# Reading an antibody interface on a lipoyl-binding domain

The starting design is an antibody Fv modelled against a lipoyl-binding domain-containing protein from Bacillaceae. Residues are numbered sequentially along each chain.

Target: MFEEMITSPYQGIVHEVLISEETRIYEWEPLFLIKDEAGELFPVKMGVSGEIQSLEVEKGDTVIPGMVLAFVKEELVISACD

Starting design: VH: QVQLVESGPEMRKPGESLKISCKTSGYTFTSYFIAWVRQLPGKGLQWMGIIYPRYSNARYHPSVQGHVTMSTDSSLTTAYLQWSSLKASDTGIYYCARSDGLLFPSGRSDSWGQGTLVTVSS VL: DIQLTQSPDSLAVSLGERATINCKSSQSFGFSTLRSLFVAWYQHKSGQPPKLLFFWVSKRASGVSDRFSGSGSGTDFTLTIDNLQAEDVALYYCQHFGGRIYNFGQGTKLEIK

Predicted complex (target, then binder):
């Protein structure tokens, strides 16, 4: 089991949190929507599956590039295994 | 050289308003959070919240939510902390600090103002 | 939100000896060990603003003497001051950055014995 950080690649305001603590996420599903200064919405996605350990932001919080949004315990789901 | 210079000591009566300032220099004001931290008489440091100047977007500790307002003026590179109605229990020293929030691999308040003494008594 | 409890509340240590200050969180920062690493330490001397000593548990801030060290993991964190000097008399605080509320510990007063 590995831990991963979900970080924002964007600067803006958290428009929506699409996940909950202790729930499972799947590869490339939208996790957060970040609203930039122009009002455009950008999804934060991650190429792993696992369980959300904690959320570090809520709707309305400011985020900057590299800021941690959540911690995930990665499941042993090997996308290139076989 | 990063500097945060706070406004001078204030004396007020309960129920009065007050706005104190934190003038910054030596860095890009809109790229860092500003934290406000207070020390009440006989107490330790208390985190009050943070504000991001670019958006003037603040997050408050629950114990001060609704009692204080944080704001910024980017043209003056200045952060503000204000009360619409002071209480005697607000007496203390108020610090501003530059902060990165939960930025990997950081999480710190690395530059601090000298503190503003606020005295509230009848 | 996560509470931090420092121990002891105060201590007196002889010049040249080692001072040890502990900081313990009320919970394990969730199940993430990475989350637990967002801990900082500050020195607060009378009449001065707080000064950052360490961040990310053990990463030394600029201008901080190598007599100071930070360590810990999980819920338990330690600030150690070797070869104690008179200028080290101060209050010391830990702070965490996990969650949305970045609380300080209650502080530890360090004095010369």
């Amino acid at each position: 089991m590995f831990e991963e950080m979900i970080t924002s690649p964007y600067q803006g305001i958290v428009h929506e949190v699409l996940i909950s603590e202790e729930t499972r996420i799947y590869e490339w599903e939208p996790l957060f929507l970040i609203k930039d200064e122009a009002g455009e919405l950008f999804p934060v996605k991650m190429g792993v599956s696992g369980e959300i350990q904690s959320l570090e932001v809520e709707k309305g919080d400011t985020v900057i590039p590299g800021m941690v949004l959540a911690f995930v315990k990665e499941e042993l789901v090997i996308s290139a295994c076989d | 050289q990063v500097q945060l210079v706070e406004s001078g000591p204030e004396m007020r009566k309960p129920g009065e308003s007050l706005k104190i300032s934190c003038k910054t220099s030596g860095y890009t004001f809109t790229s860092y959070f500003i934290a406000w931290v207070r020390q009440l008489p006989g107490k330790g440091l208390q985190w009050m919240g943070i504000i991001y100047p670019r958006y003037s977007n603040a997050r408050y500790h629950p114990s001060v939510q609704g009692h204080v307002t944080m704001s910024t003026d980017s043209s003056l590179t200045t952060a503000y902390l204000q009360w619409s109605s002071l209480k005697a229990s607000d007496t203390g020293i108020y610090y501003c600090a530059r902060s990165d929030g939960l930025l990997f691999p950081s999480g710190r308040s690395d530059s601090w103002g000298q503190g503003t003494l606020v005295t509230v008594s009848s | 939100d996560i509470q931090l409890t420092q121990s002891p509340d105060s201590l007196a240590v002889s010049l040249g000896e080692r001072a040890t200050i502990n900081c313990k969180s009320s919970q394990s920062f969730g199940f993430s060990t990475l989350r637990s690493l967002f801990v900082a330490w500050y020195q607060h001397k009378s009449g001065q603003p707080p000064k950052l000593l360490f961040f990310w548990v053990s990463k030394r801030a600029s201008g901080v003497s190598d007599r100071f060290s930070g360590s810990g993991s999980g819920t338990d964190f330690t600030l150690t001051i070797d070869n104690l000097q008179a200028e080290d008399v101060a209050l010391y605080y830990c702070q965490h950055f996990g969650g949305r509320i970045y609380n300080f510990g209650q502080g530890t007063k360090l004095e010369i014995k």

Heavy-chain CDR-H1 (Phe33) and CDR-H3 (around Leu102) cover a hydrophobic target patch around Ile64 and Met67, while CDR-H2 (Tyr52 to Arg59) meets target Ile13, Glu37 and Thr62. Light-chain CDR-L1 (around Leu34) faces target Glu3 and Phe71, and CDR-L3 (around Arg100) faces an acidic stretch.

All structures and binding outcomes here are computed predictions, not measurements. Each round alters the incumbent, the best design so far, and is compared with it. Replacements come in groups, so explanations are inferences.

## Round 1: heavy-chain L102G + light-chain T33I + F38L

Leu102 contacts target Glu56 and Val68, Thr33 hydrogen-bonds to target Glu3, and Phe38 touches target Phe71. Do these replacements help, hurt or make no difference?

Prediction: Neutral, so the incumbent stays. Gly102 only grazes target Gly66, Ile33 keeps just its backbone bond, and Leu38 still meets Phe71. The lost contacts may be dispensable.

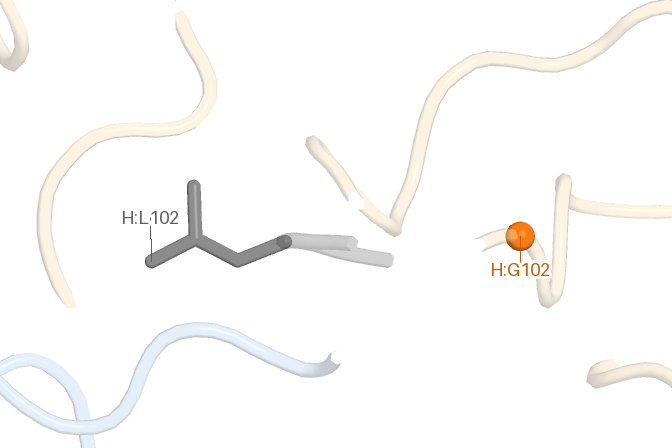
Heavy-chain L102G, with the old binder overlaid on the new pose and no target residue near enough to draw; close-ups show old side chains gray, new ones orange and target residues blue. In every panel, a dashed line is a polar contact in that particular model; a bond that most other predictions lack is treated as absent in the text.

## Round 2: heavy-chain Y52D + L103R + light-chain L34G

Tyr52 rests on target Thr62 and Ile64, Leu103 on Ile64 and Gly66, and Leu34 on Glu3, Met5 and Phe71. Is this set likely to strengthen binding?

Prediction: No, it probably weakens it greatly. No reliable pose emerges. Placing charges against a hydrophobic patch while deleting a leucine side chain plausibly undermines both chains.

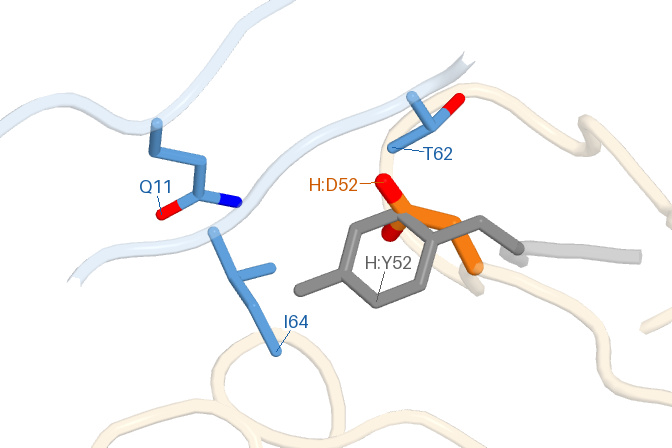
Heavy-chain Y52D with target Gln11, Thr62 and Ile64.

## Round 3: heavy-chain F33H + F104N + light-chain L34I

Phe33 covers target Thr62, Ile64 and Met67, Phe104 touches Met5, and Leu34 lies against Glu3, Met5 and Phe71. Does this trio strengthen binding?

Prediction: No, binding gets weaker. Ile34 keeps leucine's contacts, but His33 makes only a hydrogen bond to target Thr62, and Asn104 shifts to Met67. Heavy-chain Asn57 also loses its Thr62 bond. Polar groups may be poor substitutes for these phenyl rings.

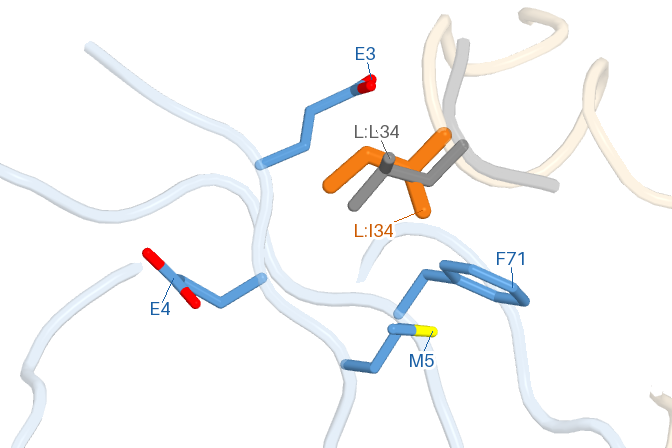
Light-chain L34I with target Glu3, Glu4, Met5 and Phe71.

## Round 4: heavy-chain S99L + light-chain T33S + F38L

Ser99, in CDR-H3, has no lasting target contact. Thr33 bonds to target Glu3, and Phe38 touches Phe71. Would this variant hold on more firmly?

Prediction: Yes, more firmly, and it becomes the incumbent. Ser33 keeps both Glu3 bonds, Leu38 keeps Phe71, and heavy-chain Tyr52 gains target Gln11. Leu99 makes no steady contact, and the interface changes too little to explain the gain.

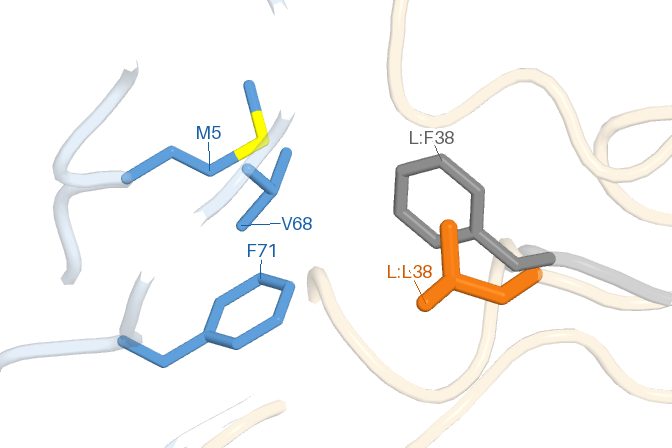
Light-chain F38L with target Met5, Val68 and Phe71.

## Round 5: heavy-chain Y55W + R59S + light-chain F31L

Tyr55 nestles among target Gln11, Gly12, Ile13, Glu37 and Thr62. Arg59 pairs with target Asp61, and Phe31 touches Lys73. What is the consequence for binding?

Prediction: Greatly reduced binding, with no dependable pose. Tryptophan may be too bulky here, and serine cannot form arginine's salt bridge.

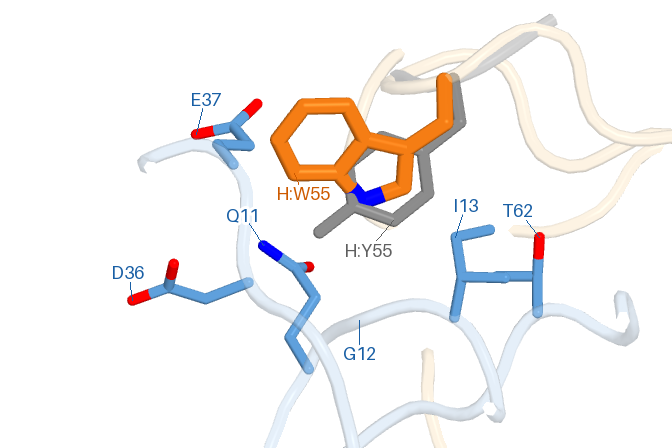
Heavy-chain Y55W overlaid on the earlier pose, with target Gln11, Gly12, Ile13, Glu37 and Thr62.

## Round 6: heavy-chain Y55E + light-chain L38D + R100E

Tyr55 borders target Glu37, Leu38 touches Phe71, and Arg100 forms salt bridges with Glu58 and Asp61. Does this set weaken or strengthen the grip?

Prediction: It weakens it sharply. The model finds no convincing pose, probably because the new carboxylates repel an already acidic surface.

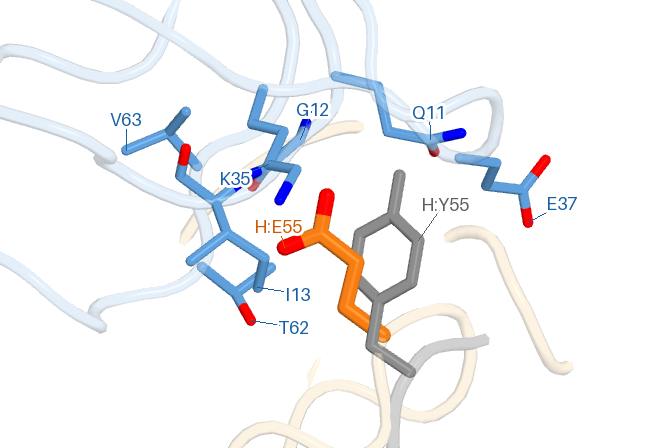
Heavy-chain Y55E overlaid on the earlier pose, with target residues including Ile13, Glu37 and Thr62.

## Round 7: heavy-chain F33L + F104L + light-chain F31W

Phe33 covers target Thr62, Ile64 and Met67, Phe104 now meets Gly66 and Met67, and Phe31 touches Lys73. Helpful, harmful or neutral?

Prediction: Very harmful. Leu33 loses target Thr62, Leu104 has no steady partner, and Trp31 merely brushes the target. Leucine may lack the breadth of the rings it replaces.

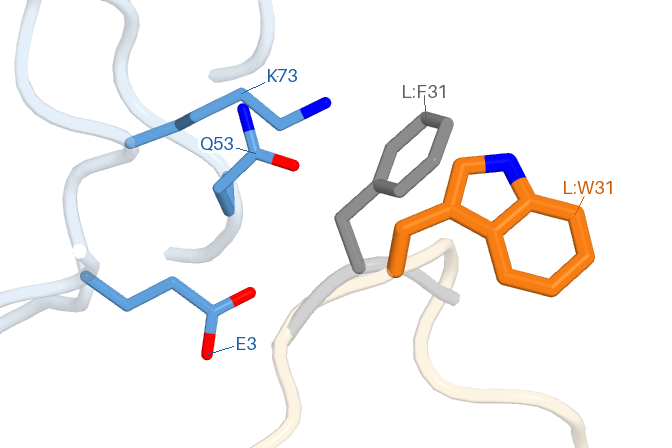
Light-chain F31W with target Glu3, Gln53 and Lys73.

## Round 8: heavy-chain R54L + N57G + light-chain L34I

Arg54 pairs with target Glu37. Asn57 touches Ile13 and hydrogen-bonds to Thr62 and the Gly60 backbone. Leu34 meets Glu3, Glu4 and Phe71. Is stronger binding likely?

Prediction: No, it is probably far weaker. Ile34 still reaches target Phe71, but Leu54 and Gly57 make only glancing contact. Losing CDR-H2's salt bridge to Glu37 and these hydrogen bonds is the likeliest cause.

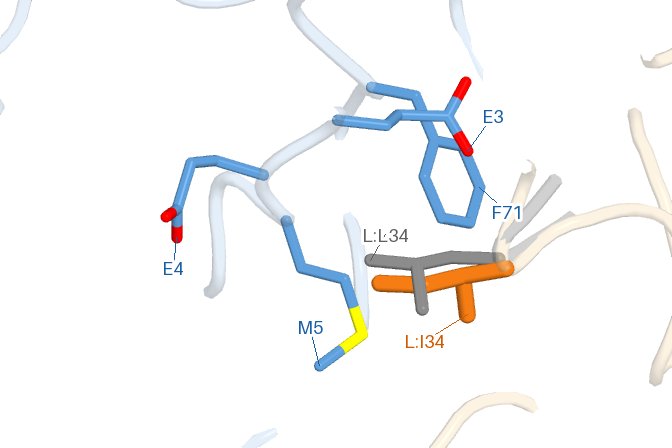
Light-chain L34I with target Glu3, Glu4, Met5 and Phe71.

## Round 9: heavy-chain Y55F + G101I + L103P

Tyr55 sits between target Ile13 and Glu37, Gly101 skims Ile64 and Pro65, and Leu103 now lacks a steady contact. Do these replacements strengthen binding?

Prediction: Yes, binding strengthens, giving a new incumbent. Phe55 keeps tyrosine's contacts, so the hydroxyl looks unnecessary. Ile101 reaches target Ile64 and Met67, and heavy-chain Leu102 gains Ile64 and Gly66. Added hydrophobic packing may help, while Pro103, which has no steady partner, may stiffen the loop.

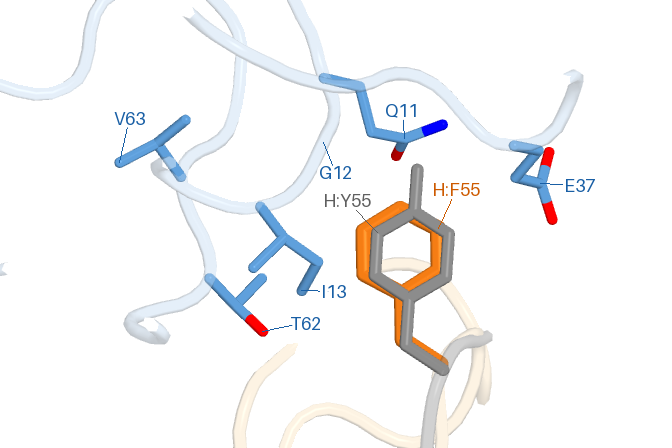
Heavy-chain Y55F with target Gln11, Gly12, Ile13, Glu37 and Thr62.

## Round 10: heavy-chain F33V + N57Y + light-chain F31S

Phe33 rests on target Thr62 and Met67, Asn57 bonds to Gly60 and Thr62, and Phe31 grazes Gln53 and Lys73. Would this variant hold more firmly?

Prediction: No, far less firmly, and no trustworthy pose remains. Valine covers less than phenylalanine, and tyrosine probably cannot reproduce asparagine's short-reach hydrogen bonds.

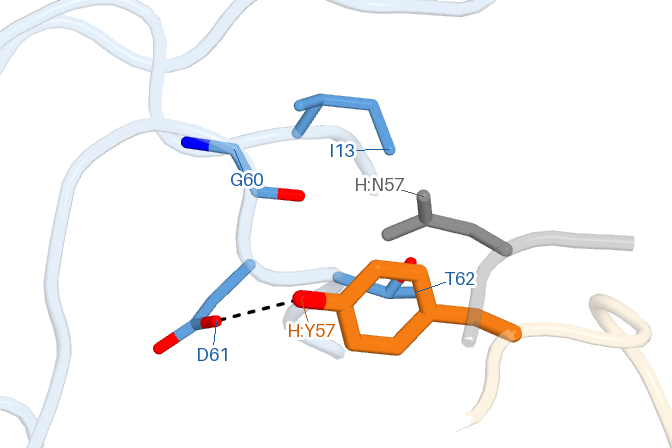
Heavy-chain N57Y with target Ile13, Gly60, Asp61 and Thr62.

## Round 11: heavy-chain N57Y + I101L + light-chain S32N

Asn57 bonds to target Gly60 and Thr62, Ile101 touches Ile64 and Met67, and Ser32 bonds to Glu3. How does binding respond?

Prediction: Much reduced binding. Tyr57 leans on target Thr62 without either bond, Leu101 keeps only Met67, and Asn32 lets go. Light-chain Arg35 switches its salt bridge from target Glu56 to Glu3. Lost hydrogen bonds again seem a likely cost.

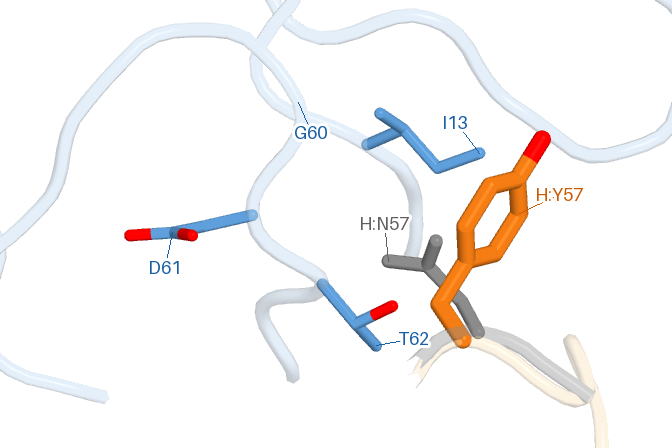
Heavy-chain N57Y with target Ile13, Gly60, Asp61 and Thr62.

## Round 12: heavy-chain L102V + light-chain F97H

Leu102 lies on target Ile64 and Gly66, while Phe97, in CDR-L3, just brushes Glu56. Does this pair weaken or strengthen the grip?

Prediction: It strengthens it, and becomes the incumbent. Val102 keeps both partners and adds target Met67, while His97 has no lasting contact. Compact valine may fit the patch better, though an indirect effect of histidine remains possible.

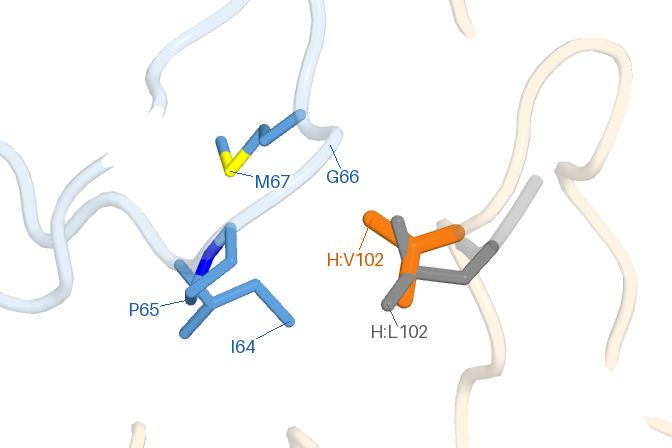
Heavy-chain L102V with target Ile64, Pro65, Gly66 and Met67.

## Round 13: heavy-chain F33I + light-chain S33L + L34K

Phe33 covers target Thr62, Ile64 and Met67. Ser33 and Leu34 both bond to target Glu3, and Leu34 also touches Glu4 and Phe71. Help, harm or no change?

Prediction: Severe harm. Heavy-chain Ile33 loses steady contact, and light-chain Leu33 keeps only its backbone bond. Lys34 adds a bond to the target Glu3 backbone, apparently too little to offset the missing ring and hydroxyl.

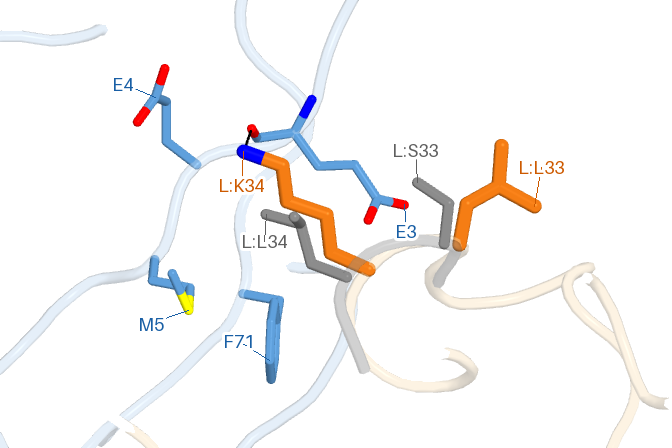
Light-chain S33L + L34K with target Glu3, Glu4, Met5 and Phe71.

## Round 14: heavy-chain R54K + light-chain G98Y + R100S

Arg54 pairs with target Glu37, Gly98 skims Glu56, and Arg100 bridges Glu58 and Asp61. Is this set likely to improve binding?

Prediction: No, it probably weakens it drastically, leaving no credible pose. Lysine preserves the charge, so suspicion falls more on Arg100's lost salt bridges or on crowding by Tyr98.

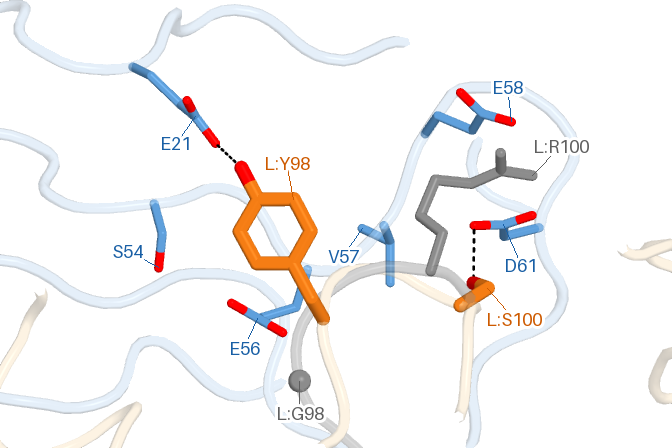
Light-chain G98Y + R100S with target residues including Glu56, Val57, Glu58 and Asp61.

## Round 15: heavy-chain F55N + F104W + light-chain R35F

Phe55 sits between target Ile13 and Glu37, and Phe104 now touches Met5, Val68 and Phe71. Arg35 meets Ser54 and Phe71 and pairs with Glu56. Does this trio strengthen binding?

Prediction: No, binding gets much weaker. Asn55 and Trp104 trade their packing for hydrogen bonds, to target Thr62 and the Gly66 backbone respectively. Phe35 touches Glu56 and Phe71 but forms no salt bridge. The new bonds probably cannot repay these losses.

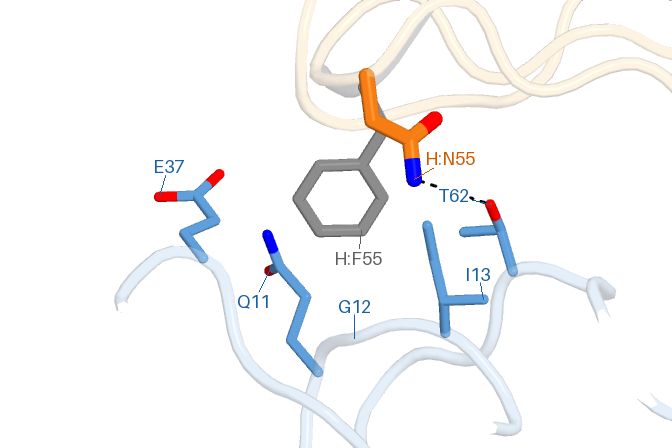
Heavy-chain F55N with target Gln11, Gly12, Ile13, Glu37 and Thr62.

## The final design

The best design comes from round 12 and carries heavy-chain Y55F + S99L + G101I + L102V + L103P and light-chain T33S + F38L + F97H. It is predicted to bind far better than the start, with a confidently modelled interface.

Final design: VH: QVQLVESGPEMRKPGESLKISCKTSGYTFTSYFIAWVRQLPGKGLQWMGIIYPRFSNARYHPSVQGHVTMSTDSSLTTAYLQWSSLKASDTGIYYCARLDIVPFPSGRSDSWGQGTLVTVSS VL: DIQLTQSPDSLAVSLGERATINCKSSQSFGFSSLRSLLVAWYQHKSGQPPKLLFFWVSKRASGVSDRFSGSGSGTDFTLTIDNLQAEDVALYYCQHHGGRIYNFGQGTKLEIK

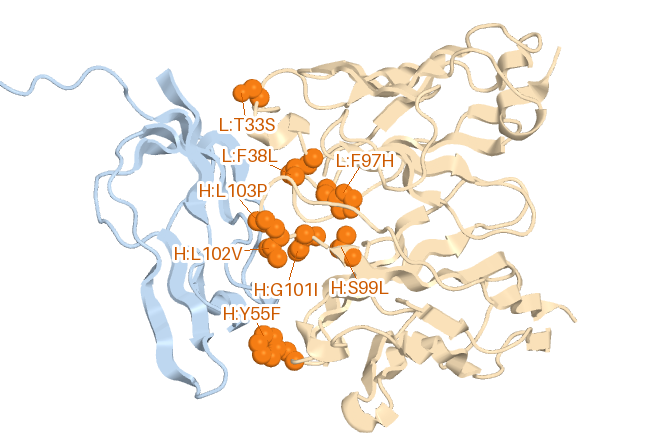
The final complex, with the target pale blue, the binder pale orange and side chains that differ from the start as orange spheres.

## What this target wants

The predictions favor hydrophobic cover around target Ile64 and Met67: phenylalanine at heavy-chain 33, isoleucine at 101 and valine at 102, with aromatics at 52 and 104 alongside. Heavy-chain 55 suits phenylalanine or tyrosine against target Ile13, and 57 suits asparagine, bonding to target Gly60 and Thr62.

They also favor arginines facing the target's acids: heavy-chain 54 for Glu37 and 59 for Asp61, light-chain 35 for Glu56 and 100 for Glu58 and Asp61. Light-chain 33 suits a small hydroxyl side chain for target Glu3, and 34 a leucine against Phe71.

The changes to avoid are adding acids at the interface, removing those arginines, shrinking the aromatic rings and replacing heavy-chain Asn57. These warnings rest on grouped replacements, so each position's individual share remains uncertain.